# Editing a nanobody against acetyl-CoA carboxylase

The target is acetyl-CoA carboxylase from Lactobacillaceae, possibly a single domain of it.

Target sequence: MKNDADTIIERIEPLFKRVPRTMYHIQCVNNKYDQVYNFFFITQPQHKRPHSIPLHSVHTYDLGYLETVIKAIKQRTQLSIEFTGFMGQRWPVAQKEIQFKKRWDED

Starting nanobody, numbered sequentially along the chain: QVQLVESGGGLVQAGGSLRLSCVVSGSVFNIEGMGWYRQAPGKQRELVAAIFDDGDTLYVDSVKGRFTISKDNAKKTVYLQMNSLKPEDTADYFCNLLYYSGTNRFVWGQGTQVTVSS

In silico complex, binder last:
């Protein structure tokens, strides 16, 4: 059985083409209405609108669990992760405020 | 309440062609494009091609140059022209909407089976 992080990484793999002059990142959206964390692959060629491609929904709606998924993803890709809908929240283990801009989340 | 109906699959010899169609009905909001996906036995469903509302397209490497995604907005239909088919293209094919971020609406139709024989 594939876990949430494995599913996300495997679905990114065929999409991340490393095309020149194109920006790529992952977006994690906190959908409070549906109580789910939705992941998207964002691609933006220079001078064009960004496109979002849905990757996966994490239905375990627990920030501690999400933190484990994010850590696993970051160990397996250099792509930055943008967080949306997490204003005012902190990672429970890391005790860091969750940044909602991709530049703040780059390692 | 979005409905997606795929058609155009079938049995075809390697090297042959098929054209898949996907008719979209219902109220659609917050959409930036359409995608074709496929699922081979024992594998996860994967995106094959996408077409966005600005006309941009995206293809996975295994189909690039062989498959063409297109749309007819008046008919609310997206197409996948599949040329130079290979046995490895054998799968159930599904279409779906590509939503702007913040929404995941994975409403799947029945799909259409493509079988490519050697």
């Amino acid at each position: 059985m594939k876990n949430d992080a494995d599913t996300i990484i495997e679905r990114i793999e065929p999409l991340f083409k490393r095309v020149p002059r194109t920006m790529y990142h992952i977006q994690c959206v906190n959908n409070k209405y549906d109580q789910v964390y939705n992941f998207f692959f964002i691609t933006q060629p220079q001078h064009k609108r960004p496109h979002s491609i849905p990757l996966h929904s994490v239905h375990t709606y627990d920030l501690g669990y999400l933190e484990t998924v994010i850590k696993a993803i970051k160990q397996r890709t250099q792509l930055s992760i943008e967080f949306t809908g997490f204003m005012g929240q902190r990672w429970p283990v890391a005790q860091k405020e969750i940044q909602f801009k991709k530049r703040w989340d780059e390692d | 309440q979005v409905q997606l109906v795929e058609s155009g699959g079938g049995l075809v010899q390697a090297g042959g062609s098929l054209r898949l169609s996907c008719v979209v009905s219902g109220s659609v909001f917050n959409i930036e494009g359409m995608g074709w996906y496929r699922q081979a036995p024992g594998k996860q469903r994967e995106l094959v091609a996408a077409i966005f509302d600005d006309g941009d397209t995206l293809y996975v490497d295994s189909v690039k140059g062989r498959f063409t995604i297109s749309k007819d907005n008046a008919k609310k239909t997206v197409y996948l022209q599949m040329n130079s088919l290979k046995p490895e293209d054998t799968a159930d094919y599904f279409c779906n909407l590509l939503y702007y971020s913040g929404t995941n609406r994975f409403v799947w139709g029945q799909g259409t089976q493509v079988t490519v024989s050697s």

Nothing here is measured in a lab: every structure and every outcome is a computed prediction.

## The CDR loops and the target's strands

If the binder's CDR3 is edited from S to W at position 101, is the predicted binding stronger or weaker? Neither; it is comparable, and the starting design remains the baseline. S101 hydrogen-bonds to target Q27 and rests against F40, whereas tryptophan packs against target Q27, R103 and W104. Elsewhere the binder gains contacts with target R11 and D34, but its E32 loses a hydrogen bond to target S52. The gains and losses may simply cancel.

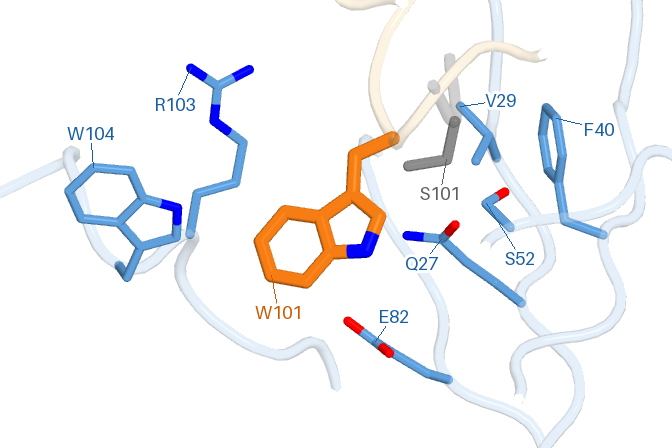
S to W at position 101, with the old side chain gray, the new one orange and target residues, including Q27, F40, R103 and W104, blue. The close-ups each come from a single predicted structure, whose polar contacts are dashed; the discussion ignores those that don't recur across predictions.

How does the predicted favourability of binding respond to E to Y at position 32 in CDR1, together with L to R at position 58 in CDR2? It goes down. In the baseline, binder E32 packs against target H51 and S52 and hydrogen-bonds to S52, while binder L58 only grazes target L15 and I53. The candidate cannot be placed reliably. Losing the glutamate's bonds is a plausible cause, but either edit could be responsible.

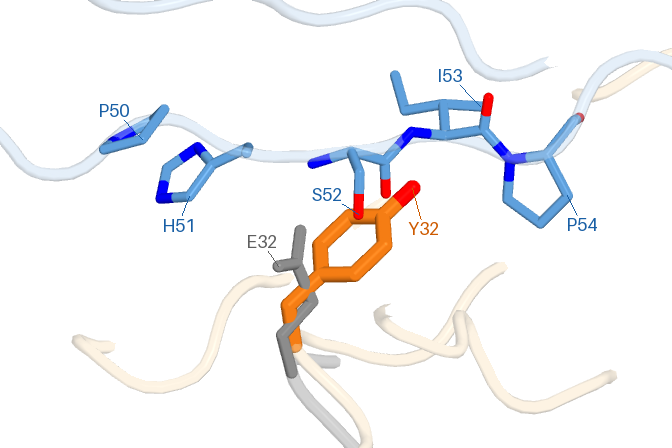
E to Y at position 32, overlaid on the baseline's pose beside target H51, S52 and I53.

Are F to W at position 52 in CDR2 and Y to R at position 100 in CDR3 together enhancing, neutral or detrimental for predicted affinity? Enhancing, and this candidate becomes the baseline. The tryptophan lies against target H51 and I53, as the phenylalanine does, and its larger ring may cover them better. At binder position 100, a hydrogen bond to target R49 gives way to a faint contact with S52. Binder F106 gains packing on target N38, while binder E32 loses its hold on target H51 and S52. Neither edit can take the credit alone.

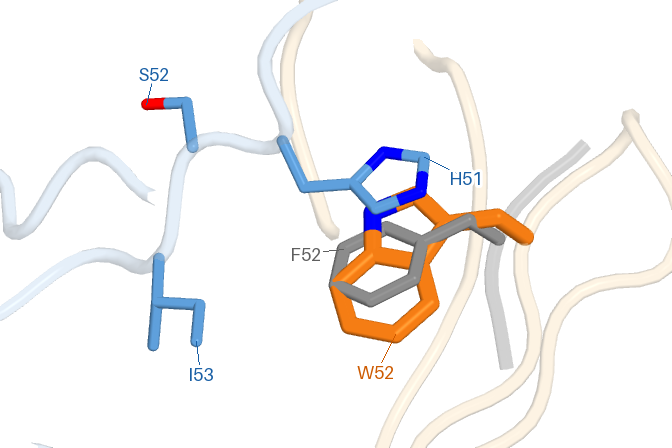
F to W at position 52, beside target H51, S52 and I53.

Would passing over N to H at position 96 with T to L at position 103, both in CDR3, mean missing a better binder? No; predicted binding declines. The original residues make only light contacts, N96 with target P54 and T103 with target V29 and F40. Histidine packs against P54, and leucine meets target N31, Y33 and R103, its backbone bonding to N31. The interface looks richer, so the contacts do not explain the decline.

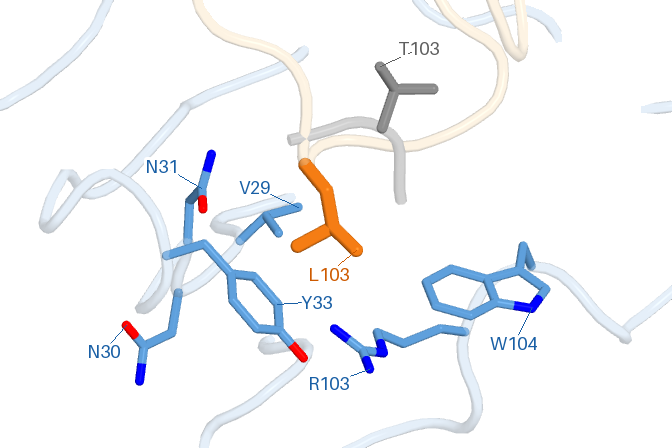
T to L at position 103, with the old binder overlaid on the new pose, near target V29, N31, Y33 and R103.

With S to G at position 101 and T to S at position 103, is the nanobody expected to bind more strongly or more weakly? More weakly. Binder S101 brushes target Q27, I42, P50 and S52, and binder T103 brushes target V29 and F40. Neither smaller replacement keeps a steady contact, and binder R100 ends up near the similarly charged target R49. A looser loop and some repulsion could both contribute.

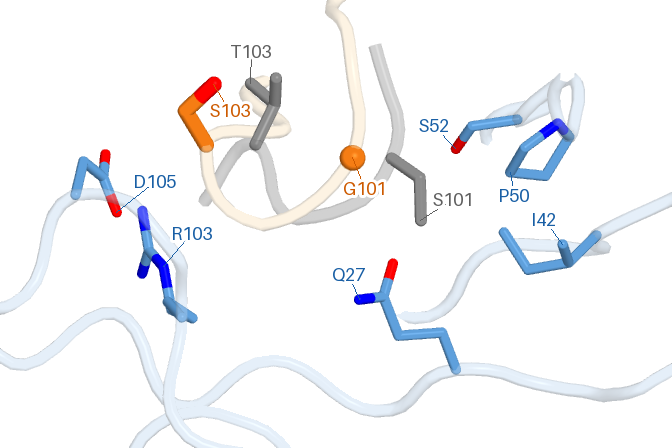
S to G at position 101 and T to S at position 103, near target Q27, I42, P50 and S52.

What does D to I at position 54, in CDR2, do to the computed favourability of binding? It lowers it. The aspartate only just reaches target H51, whereas isoleucine packs against it. This patch of the target also carries K48 and R49, however, so a negative charge may be worth more here than added hydrophobic contact.

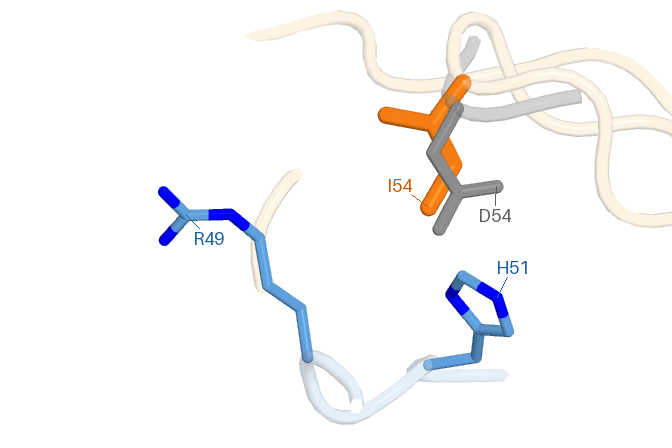
D to I at position 54, beside target R49 and H51.

How would you classify the predicted effect on affinity of E to I at position 32 with F to P at position 106 in CDR3? Strongly detrimental. In this baseline, binder E32 forms a salt bridge with target R49, and binder F106 spreads across target N38, F40, P54 and H56. No dependable pose emerges for the candidate. Isoleucine cannot form the salt bridge and proline constrains the backbone, so either could be at fault.

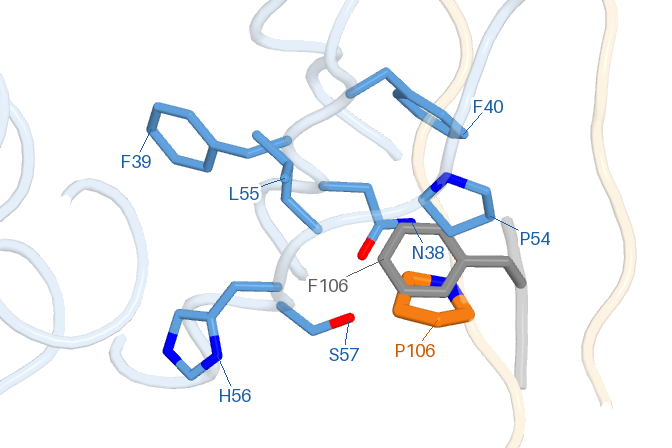
F to P at position 106, overlaid on the baseline's pose near target N38, F40, P54 and H56.

Is a better binder missed by skipping L to Y at position 97 and F to I at position 106? No; predicted binding falls sharply. Binder L97, in CDR3, has only slight contact with target P54, while binder F106 covers the patch around target F40 and P54. The candidate's placement is too uncertain to show new contacts, and the two edits' effects cannot be separated.

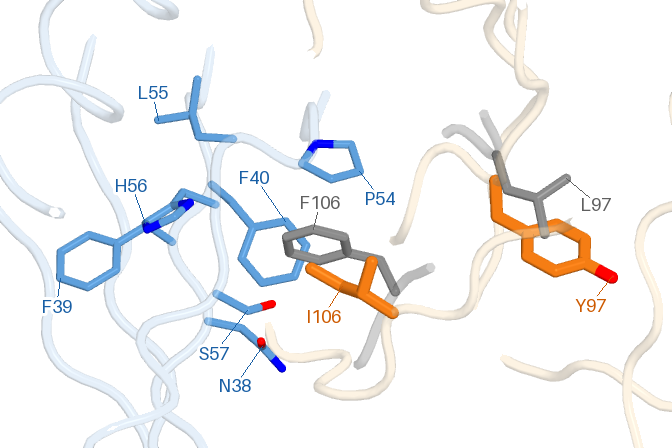
L to Y at position 97 and F to I at position 106, near target N38, F40, P54 and H56.

Does L to V at position 58, on its own, give a stronger or weaker predicted binder? Weaker. Neither side chain touches the target consistently, although in CDR3 the backbone of binder N104 loses a hydrogen bond to target N38. Any effect is probably indirect, and the contacts offer no clear mechanism.

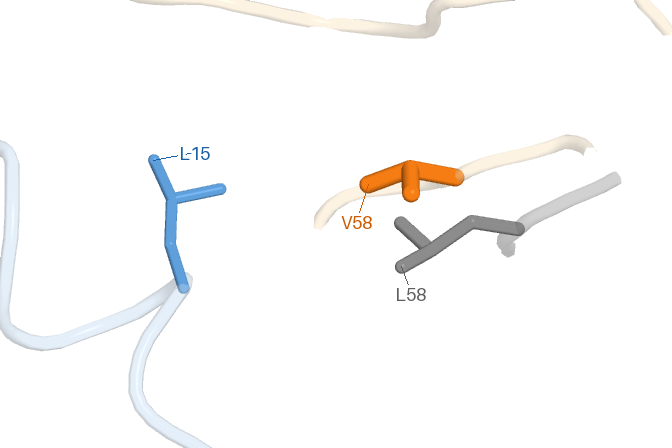
L to V at position 58, with target L15.

How is the modelled favourability of binding affected by S to D at position 101 and N to R at position 104? It goes down. Binder N104 packs against target N31, and its backbone bonds to target N31 and N38; arginine merely skims both. The aspartate swaps serine's light contacts for a marginal one with target R103. Binder E32 regains a bond to the backbone of target S52, but that may not make up for CDR3's lost anchoring.

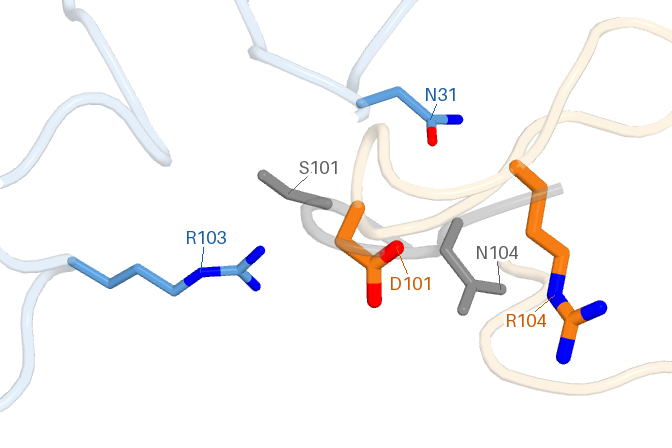
S to D at position 101 and N to R at position 104, with the old binder overlaid on the new pose, near target N31 and R103.

## Around target F40, H51 and P54

Is L to V at position 98, in CDR3, predicted to be enhancing, neutral or detrimental? Enhancing, and the edit is carried into the new baseline. Leucine hardly reaches target S52 and P54, yet the shorter valine packs against target F40 and P54. Binder W52 gains a hydrogen bond to the backbone of target S52, binder D54 packs on target H51 and binder T103 on target N31, while binder D56 loses its bond to H51. The compact side chain may let the surfaces settle closer together.

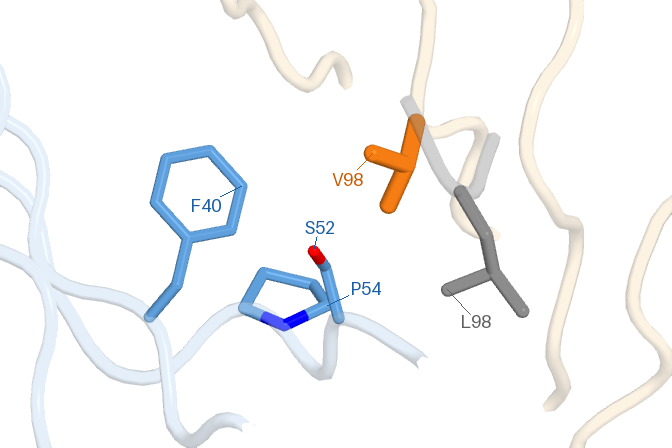
L to V at position 98, with the old binder overlaid on the new pose, beside target F40, S52 and P54.

On this baseline, would leaving out D to I at position 54 mean overlooking a better binder? No; predicted binding drops steeply. Binder D54 now both packs against and hydrogen-bonds to target H51, while isoleucine finds no lasting contact. Nearby binder D56 also loses its salt bridge to target K48. The penalty is larger than before, perhaps because the aspartate is now more engaged.

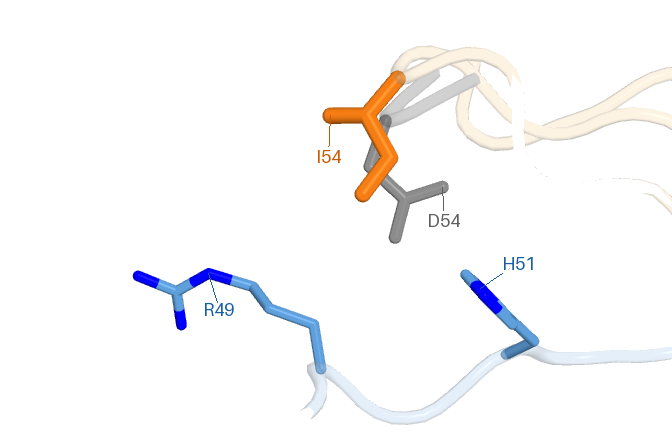
D to I at position 54 in the V98 background, beside target R49 and H51.

If D to Y at position 54 is combined with F to Q at position 106, is predicted binding stronger or weaker? Much weaker. Tyrosine packs against target R49 in place of H51, although binder D56 picks up a bond to H51. Glutamine keeps target F40 and P54 but loses N38 and H56. The framework also slips: binder Y37 loses its bond to the backbone of target P54, and binder L47 leaves target L15 and I53. The cost may be spread across the interface.

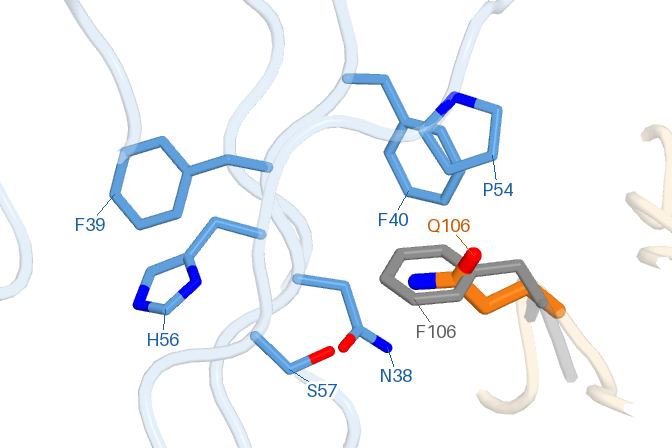
F to Q at position 106, near target N38, F40, P54 and H56.

Where does the predicted favourability of binding go with D to L at position 54 and T to Y at position 103? Far down. Leucine leaves target H51 for R49, and binder D56 bonds to H51 but loses its salt bridge with target K48. At binder position 103, packing shifts from target N31 and Y33 to V29 and Y33, and binder F106 lets go of target H56. Removing the aspartate is a likely contributor, given its effect alone.

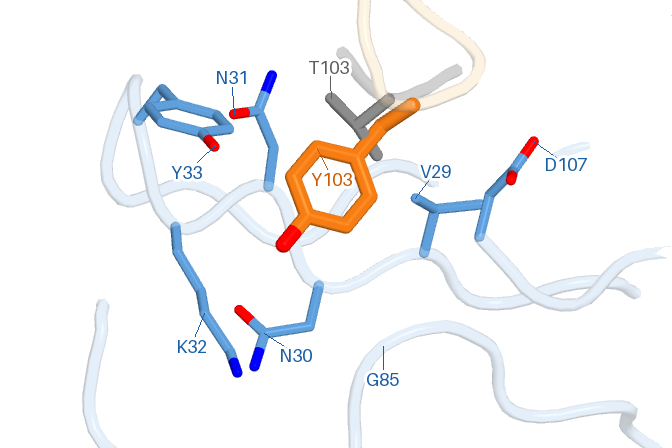
T to Y at position 103, near target V29, N31 and Y33.

For computed affinity, are W to Y at position 52 and D to W at position 54 enhancing, neutral or detrimental? Severely detrimental. Binder W52 packs against target H51 and I53 and bonds to the backbone of S52, while binder D54 bonds to target H51. The candidate has no trustworthy pose, possibly because both of these holds on the same target strand are disturbed at once.

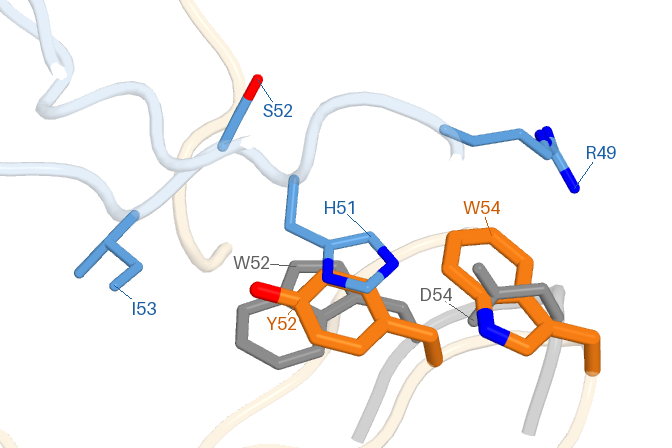
W to Y at position 52 and D to W at position 54, overlaid on the baseline's pose near target R49, H51, S52 and I53.

Would setting aside D to W at position 53 with T to Y at position 103 forfeit a better binder? No; binding is predicted to be far poorer. Binder D53 sits at the edge of target R49, and binder T103 packs against target N31 and Y33. The candidate's position is unresolved. Extra bulk or the loss of CDR2 charge might be responsible.

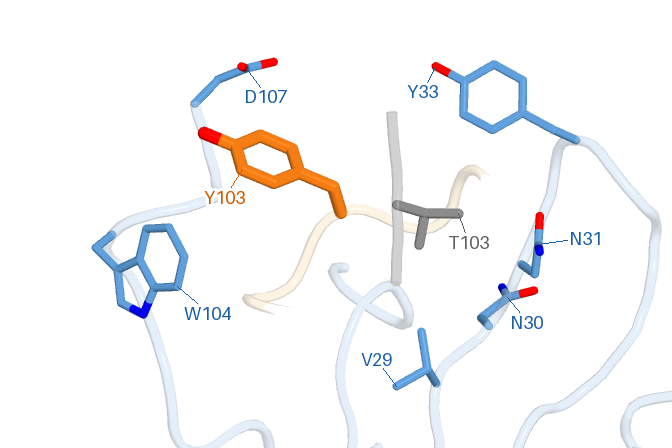
T to Y at position 103, with target V29, N31, Y33 and W104.

Do D to E at position 54 and F to L at position 106 make a stronger or weaker predicted binder? A much weaker one. The baseline's contacts, binder D54 with target H51 and binder F106 with the patch around target F40, give way to an uncertain pose. Glutamate keeps the charge but is longer, so reach may matter, although the leucine prevents a firm conclusion.

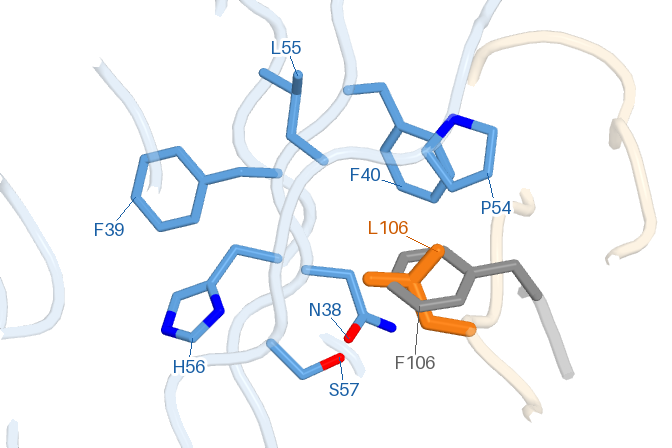
F to L at position 106, near target N38, F40, P54 and H56.

How is the predicted favourability of binding affected by N to T at position 104 and F to T at position 106? It goes up, and both edits are kept. Binder T104 packs against target V29 and F40, as the asparagine does in this baseline, while binder T106 retains only target F40. Binder Y37 trades its backbone-directed bond to target P54 for packing. Binder R100 packs on target R103 and binder R45 approaches target R11, despite their like charges. Compact side chains may suit the surface around F40, but the contacts do not clearly explain the gain or assign it to either edit.

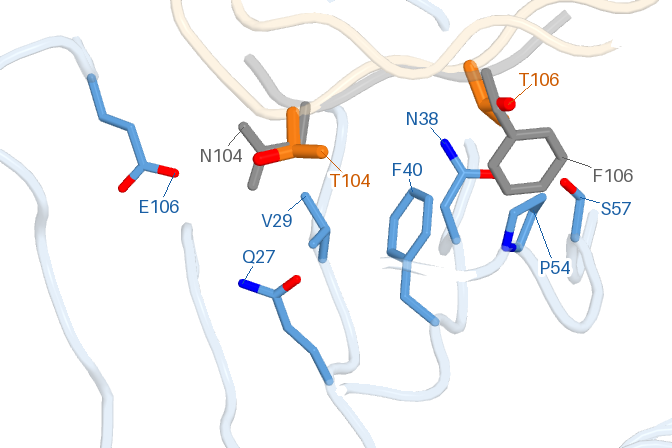
N to T at position 104 and F to T at position 106, near target V29, N38, F40 and P54.

## The interface as a whole

The best design carries W52, V98, R100, T104 and T106. It is predicted to bind far better than the start, with a confidently modelled interface.

Final sequence: QVQLVESGGGLVQAGGSLRLSCVVSGSVFNIEGMGWYRQAPGKQRELVAAIWDDGDTLYVDSVKGRFTISKDNAKKTVYLQMNSLKPEDTADYFCNLVYRSGTTRTVWGQGTQVTVSS

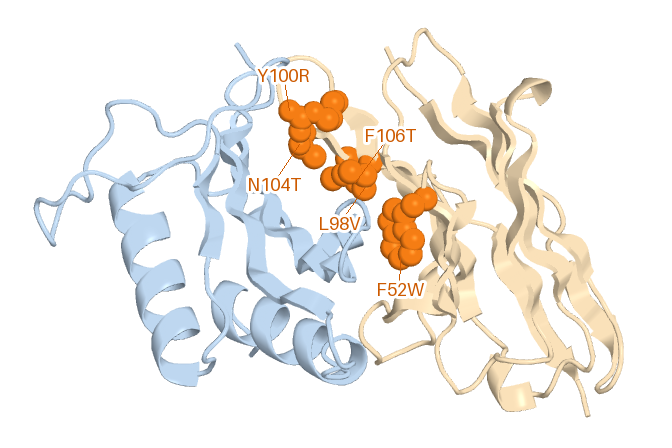
The final complex, with the target pale blue, the binder pale orange and side chains that differ from the start as orange spheres.

Along target K48 to I53, the predictions favor an aromatic ring flanked by acids. Binder W52 covers target H51 and I53, while binder D53, D54 and D56 engage target R49, H51 and K48 respectively, and binder E32 bonds to target S52. Aspartate at position 54 has the firmest support: isoleucine alone fares worse on both baselines, and every paired replacement fares far worse.

Around target V29, F40 and P54, the predictions favor compact, branched side chains: valine at binder position 98, supported on its own, and threonines at 104 and 106, supported as a pair. A ring at 106 is therefore dispensable, though its other replacements all belong to much poorer pairs. Binder T103 rests on target N31 and Y33, and binder R100 pairs with target D105. The framework completes the site, with Y37 and W108 on target P54, L47 on target L15, Q44 on target E10 and R11, and D61 on target K17.

The predictions argue against stripping acids from CDR2, shortening binder L58, or adding bulk merely to gain contact, since more contact does not reliably mean stronger predicted binding to this target.